One asparagine, in a helix on the target's surface, draws hydrogen bonds from two loops of the nanobody we start with. The target is an integrase zinc-binding domain-containing protein from Amphiamblys sp. WSBS2006, possibly just one domain of it.

Here is the target: MPFAWTASALKELIVFLKTGKHQPLRSKEQRKATVRRANSFRLQETALLYFWKKEKSWRRVYLEEEAADKKAHLEEIHRRGHAGHIATRKAAAEEIYPVRDSEIEEVISECRVCDHKGKR

And here is the starting nanobody: QVQLQESGGGLVQAGGSLRLSCTYSGQTDDIFEVGWFRQAPGKERETVATIAWFSEITQYADAVKGRFTISRDNAKDTVYLEMNSLKPEDTAVYYCASASGPVWGSSYANWGQGTQVTVSS

A model of the two together, with the target as the first chain:
Amino acid sequence: MPFAWTASALKELIVFLKTGKHQPLRSKEQRKATVRRANSFRLQETALLYFWKKEKSWRRVYLEEEAADKKAHLEEIHRRGHAGHIATRKAAAEEIYPVRDSEIEEVISECRVCDHKGKR
Amino acid sequence: QVQLQESGGGLVQAGGSLRLSCTYSGQTDDIFEVGWFRQAPGKERETVATIAWFSEITQYADAVKGRFTISRDNAKDTVYLEMNSLKPEDTAVYYCASASGPVWGSSYANWGQGTQVTVSS
Repeated sequence: MPFAWTASALKELIVFLKTGKHQPLRSKEQRKATVRRANSFRLQETALLYFWKKEKSWRRVYLEEEAADKKAHLEEIHRRGHAGHIATRKAAAEEIYPVRDSEIEEVISECRVCDHKGKR
Repeated sequence: QVQLQESGGGLVQAGGSLRLSCTYSGQTDDIFEVGWFRQAPGKERETVATIAWFSEITQYADAVKGRFTISRDNAKDTVYLEMNSLKPEDTAVYYCASASGPVWGSSYANWGQGTQVTVSS
């Protein structure tokens, strides 16, 4: 799924994953949709994970308030080889979902090891 | 409520194979996932494998990865556990159970009666 979830949708999902309870005023059809969607997610302690069917592997999903943790994860991925944008994005997509181009560009632009000229 | 019935247990020599069946009937509207569990004498019940009801995502205990496969056949109303390369330490009563929600442990409320698997050396 290339779809990015809203912050409120992710928070509702986490409440359901933790408690089994639906939000108030949800219709029968909305409840069924929530159950079906939640089937592709798991909570490991506090970490939200999304299952990527193509590779049969889990991706870390960060909430908006976890932006610093997401950035640190992307920085660690970049440091493995100090690769340009395309290679870093490919590596990140194996561990994180979603991954945005602006987030990759920020990490590379701030890397002290990389020559800011010519890195892509 | 969903009703679950296990079958396919028995005695098998080490290295052998068995396929367990968990036939389900009744109301399945609220199933979130189905799992296979096992309990050996003197030990706590442990998770063997699970399959998510809608997404069919599977998970396995480390001890059985590569040897056991969980699957579901909707045409036969059955969840299977294919067990290959069996070892004496796989000897246990095997149970299937369904969870109605995502909360581990407290979600598994519907259990079968169990089927004995004995692996001889």

Every structure here is predicted, and every shift in binding is a computer model's estimate rather than a measurement. Numbering runs sequentially along each chain, with no antibody scheme.

That asparagine is the target's N39, and the binder's CDR1 and CDR2 gather around it, while CDR3 rests on the target's F16, L17 and G20. Each variant changes the binder and is compared with the parent, the best design so far.

## S55R

We begin with S55R. This CDR2 serine lies against the target's N39, hydrogen bonding through both backbone and side chain.

The change is expected to hurt, and the model cannot place the variant reliably. Arginine is probably too long to reproduce serine's close-range bonding.

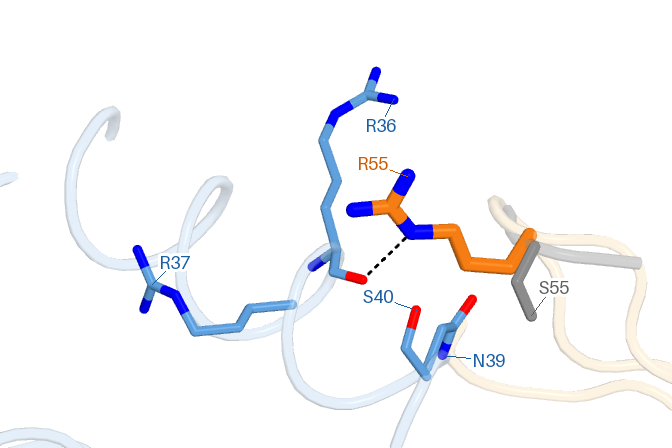
S55R is shown near the target's R36, R37, N39 and S40, with the old side chain gray, the new one orange and target residues blue. In every panel, a dashed line is a polar contact in that particular model; some don't hold up in repeat predictions, and the text doesn't count them.

## P102K

P102K moves us to CDR3, where proline packs against the target's F16, L17 and G20.

This variant ranks far worse, with no dependable binding arrangement. Lysine gives up a rigid ring and brings charge to a largely nonpolar patch, and either could be costly.

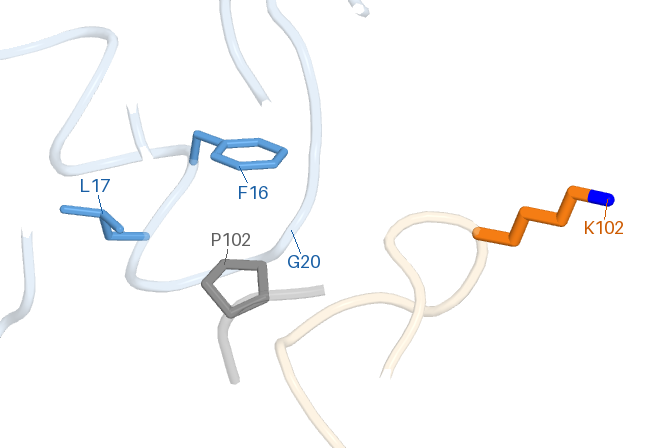
P102K is overlaid on the parent's pose beside the target's F16, L17 and G20.

## A52Y+P102K

A52Y+P102K pairs that lysine with a change in CDR2, where A52 only grazes the target's N39 and R42.

The pair scores below the parent, though less severely than lysine alone. Its placement is also uncertain, so we have no contacts to explain the difference.

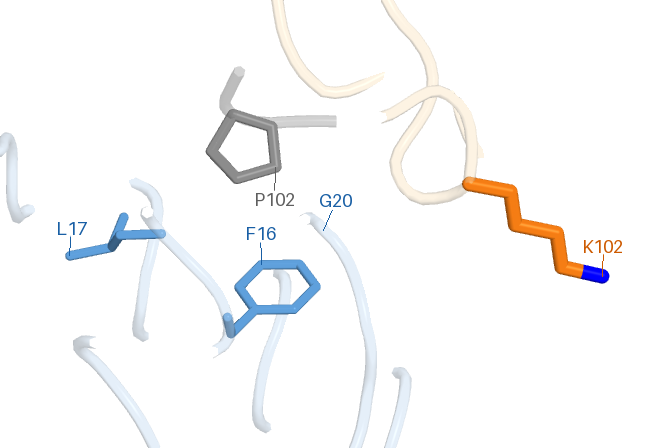
The P102K change of this pair is overlaid on the parent's pose near the target's F16, L17 and G20.

## E33L

E33L replaces a CDR1 glutamate that forms a salt bridge with the target's R42.

The calculation sees essentially no difference. Leucine makes no lasting contact, and the binder's P102 slips off the target's G20. The salt bridge apparently adds little, as is common for charge pairs exposed to water.

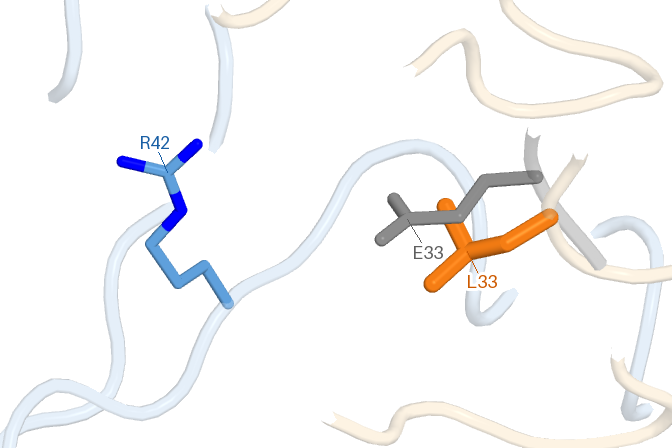
E33L is shown with the target's R42.

## F54M

Now consider F54M. The CDR2 phenylalanine lies along the target's helix at V35, R36 and N39, and its backbone hydrogen bonds to N39.

Methionine is predicted to weaken binding, and leaves the complex poorly defined. It is hydrophobic too, but a flexible chain may be a poor substitute for a flat ring.

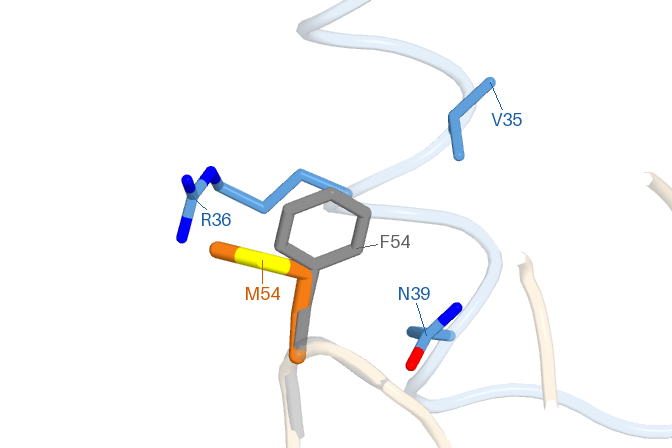
F54M is overlaid on the parent's pose against the target's V35, R36 and N39.

## F54Y

F54Y puts a hydroxyl on that same ring, which covers the target's V35, R36 and N39.

This change is favored by the calculation, and the variant becomes the parent. Tyrosine keeps the same packing and backbone hydrogen bond, so no new contact explains the gain. Perhaps its polar tip suits a surface rich in charged side chains.

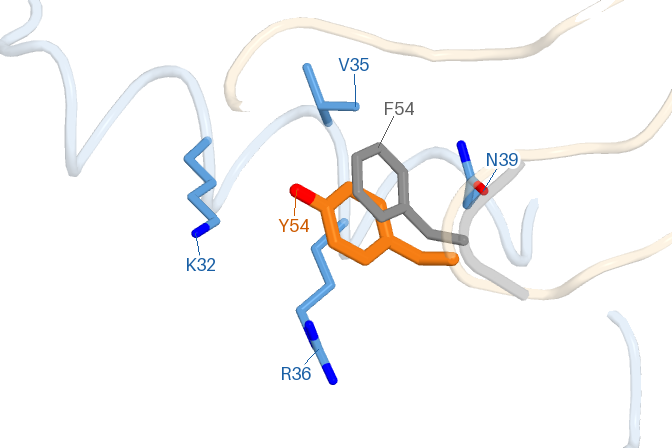
F54Y is shown with the target's K32, V35, R36 and N39.

## A52V+P102S

In A52V+P102S, the alanine being replaced brushes the target's N39, and the proline sits on its F16, L17 and G20.

The variant scores far below the parent, and no trustworthy pose emerges. Losing proline's shape is a plausible cause, but a branched valine could also crowd CDR2.

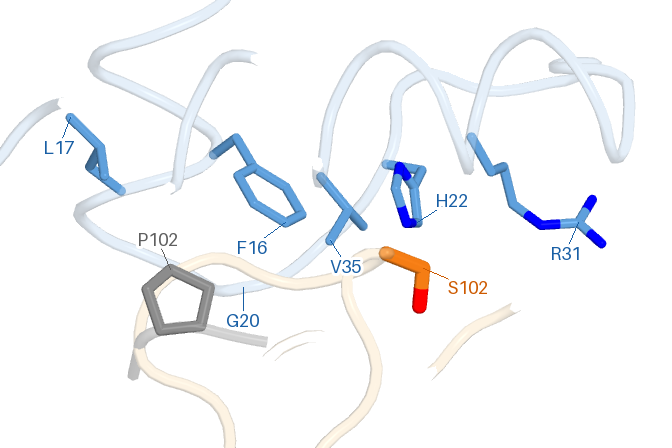
P102S is overlaid on the parent's pose among the target's F16, L17, G20, H22, R31 and V35.

## I57M+Q59N

I57M+Q59N alters the far end of CDR2. I57 packs against the target's aromatic F51 and W58, while Q59 just reaches its R42.

Together they rank worse. Methionine keeps the target's W58 but trades F51 for R42, and asparagine has no steady partner. Branched isoleucine may fit the aromatic pair better, though we cannot separate the two changes.

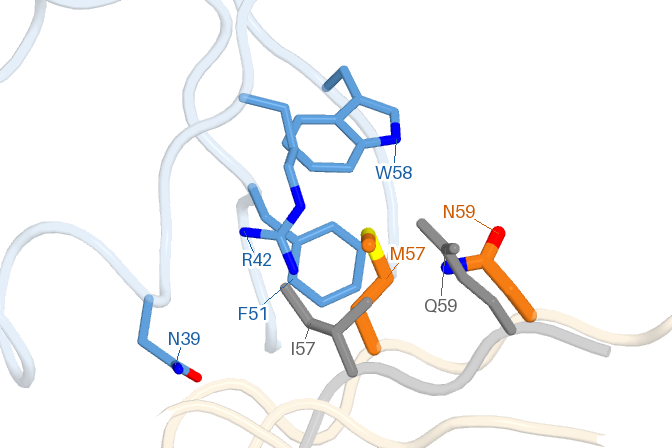
I57M+Q59N is shown with the target's N39, R42, F51 and W58.

## W53G

W53G removes the side chain from a CDR2 residue whose listed bond to the target's N39 comes from its backbone.

The change is expected to hurt badly, and the model no longer settles on a pose. Glycine can still make backbone bonds, so the ring's likely job is to hold the loop in shape.

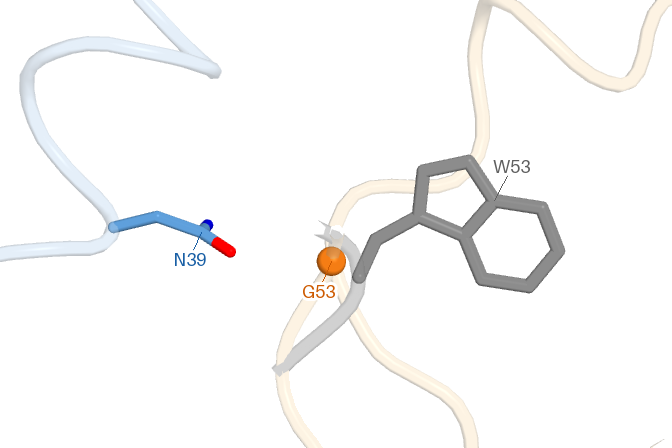
W53G is overlaid on the parent's pose next to the target's N39.

## S100G+P102I

S100G+P102I changes CDR3 twice. S100 lightly touches the target's F16 and V35, and P102 covers its F16, L17 and G20.

The calculation disfavors this variant. Glycine makes no stable contact and isoleucine retains only the target's G20, although the binder's E33 regains its salt bridge to the target's R42. Both changes could loosen the loop, drawing it off the nonpolar patch.

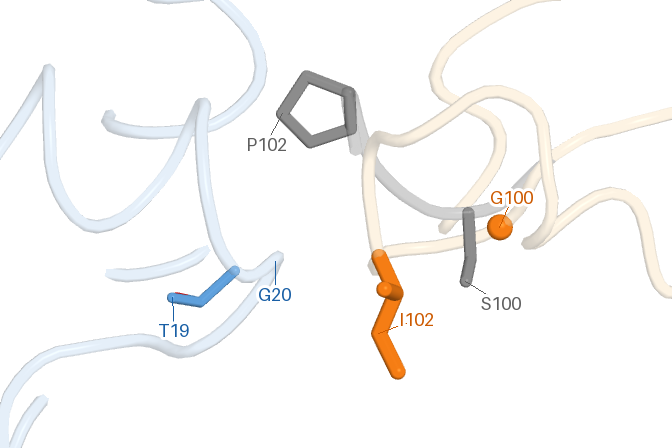
S100G+P102I is shown near the target's T19 and G20, with the parent laid onto the variant's pose.

## Y54T+P102L

Y54T+P102L replaces the tyrosine on the target's V35, R36 and N39, along with the proline on its F16, L17 and G20.

Predicted binding weakens sharply, and the nanobody's position becomes uncertain. Threonine offers a hydroxyl without the ring, and leucine offers a nonpolar surface without the rigidity. Either loss could be responsible.

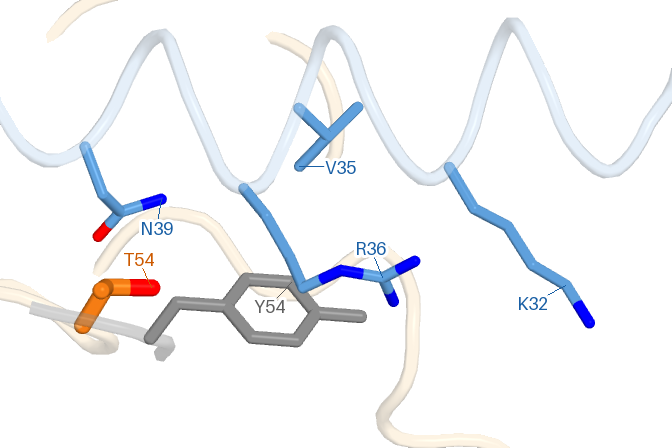
The Y54T change is shown with the target's K32, V35, R36 and N39.

## G101Y

G101Y places a large side chain on a CDR3 glycine that has only glancing contact with the target's F16.

The variant ranks far better and takes over as parent. Tyrosine spreads across the target's F16, K18, T19 and G20. Within the binder, P102 gives up the target's F16 and G20, while F32 gains its L17. The ring probably covers surface that glycine left unused.

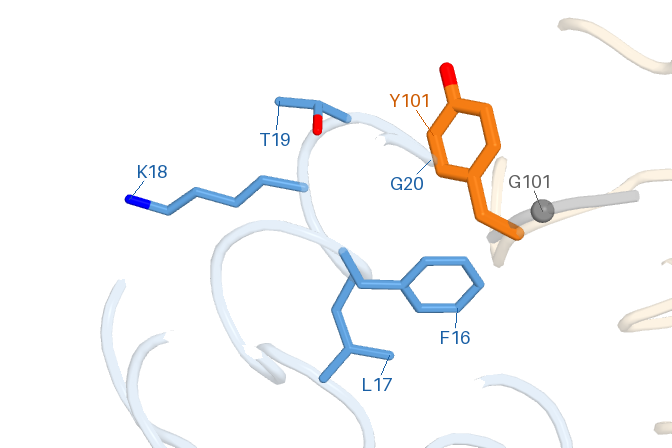
G101Y is shown with the target's F16, L17, K18, T19 and G20.

## W53F+W104S

W53F+W104S replaces two tryptophans. In this parent, W53 hardly touches the target's N39, and W104 in CDR3 leans on its R42.

The pair is predicted to strengthen binding, and we carry both changes forward. F53 makes a backbone hydrogen bond to the target's N39, S104 has no regular contact, and the binder's D29 loses a salt bridge to the target's K28. A smaller ring may support CDR2 while letting it sit closer, but neither change is tested alone.

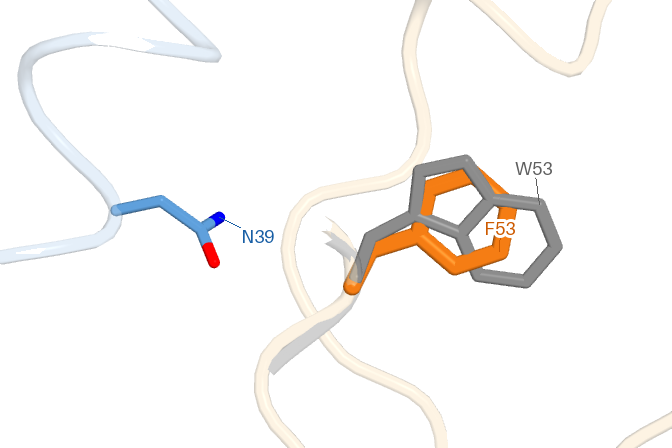
The W53F change is shown beside the target's N39.

## S55N

With S55N we return to the serine, now tucked against the target's N39 and bonded to its backbone and side chain.

Asparagine is strongly disfavored by the calculation, which finds no convincing pose. It can form hydrogen bonds, but like arginine it is larger than serine, suggesting that space here is tight.

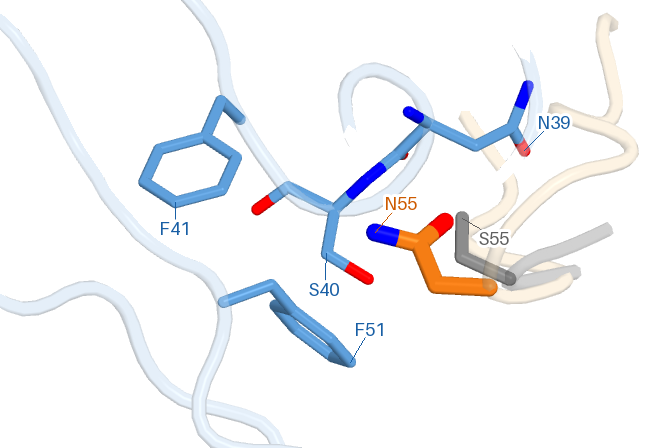
S55N is overlaid on the parent's pose near the target's N39, S40, F41 and F51.

## E56T

Next door, E56T replaces a glutamate that only skims the target's N39.

It scores far below the parent. Threonine makes no consistent contact, and so small a loss does not explain the result. Its branched side chain might strain the CDR2 turn.

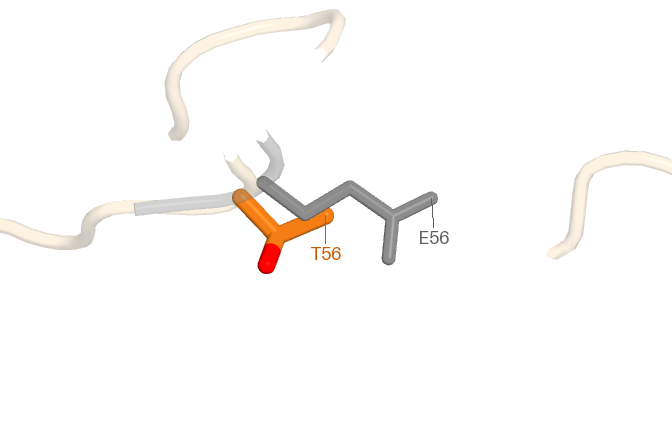
E56T is shown with no target residue close enough to draw.

## E56G

E56G strips the same glutamate, at the fringe of the target's N39, of its side chain.

This variant ranks about level with the parent, which we keep. Glycine still brushes the target's N39. The charge therefore seems dispensable, and threonine's penalty more likely reflects loop geometry.

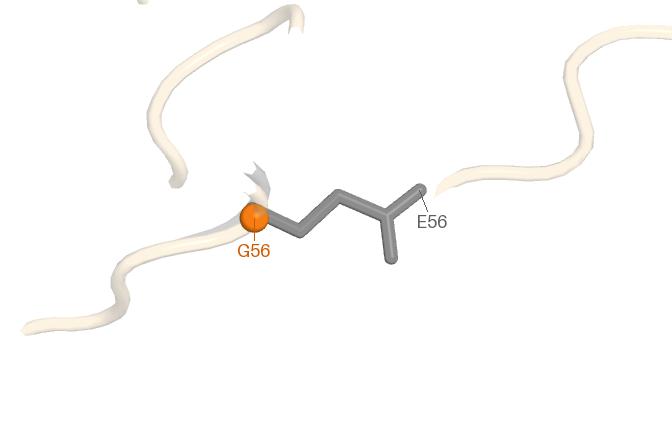
E56G is shown with no target residue within drawing range.

## What the target wants

The best design carries W53F+F54Y+G101Y+W104S. It ranks far better than the start, and its interface is predicted with confidence.

Its sequence is: QVQLQESGGGLVQAGGSLRLSCTYSGQTDDIFEVGWFRQAPGKERETVATIAFYSEITQYADAVKGRFTISRDNAKDTVYLEMNSLKPEDTAVYYCASASYPVSGSSYANWGQGTQVTVSS

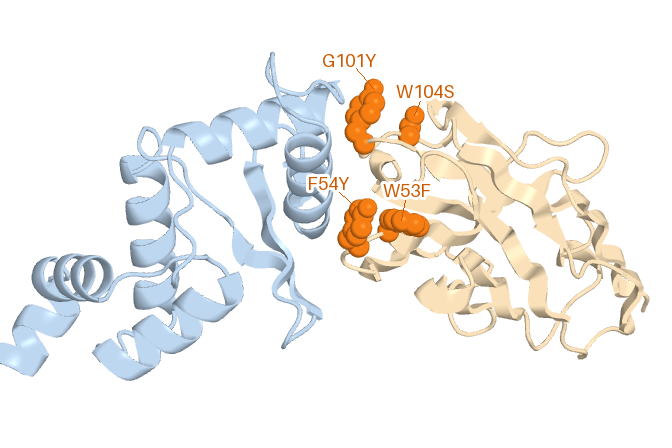
The final complex is shown with the target pale blue, the binder pale orange and the changed side chains as orange spheres.

The predictions favor a binder that surrounds the target's N39 with hydrogen bonds from F32, F53, Y54 and S55. They prefer an aromatic ring at binder position 53, tyrosine at 54 along the helix, and a small serine at 55. Isoleucine at 57 appears to suit the target's F51 and W58.

In CDR3, they favor tyrosine at 101 over the target's F16 to G20 stretch, with proline beside it at 102. Every variant lacking that proline ranks worse, although only lysine is tested alone.

The changes to avoid, by these calculations, are losing the ring at binder position 53 or 54, enlarging 55, and placing threonine at 56. The charges at 33 and 56 seem optional, and this site appears to reward loop shape and aromatic packing most.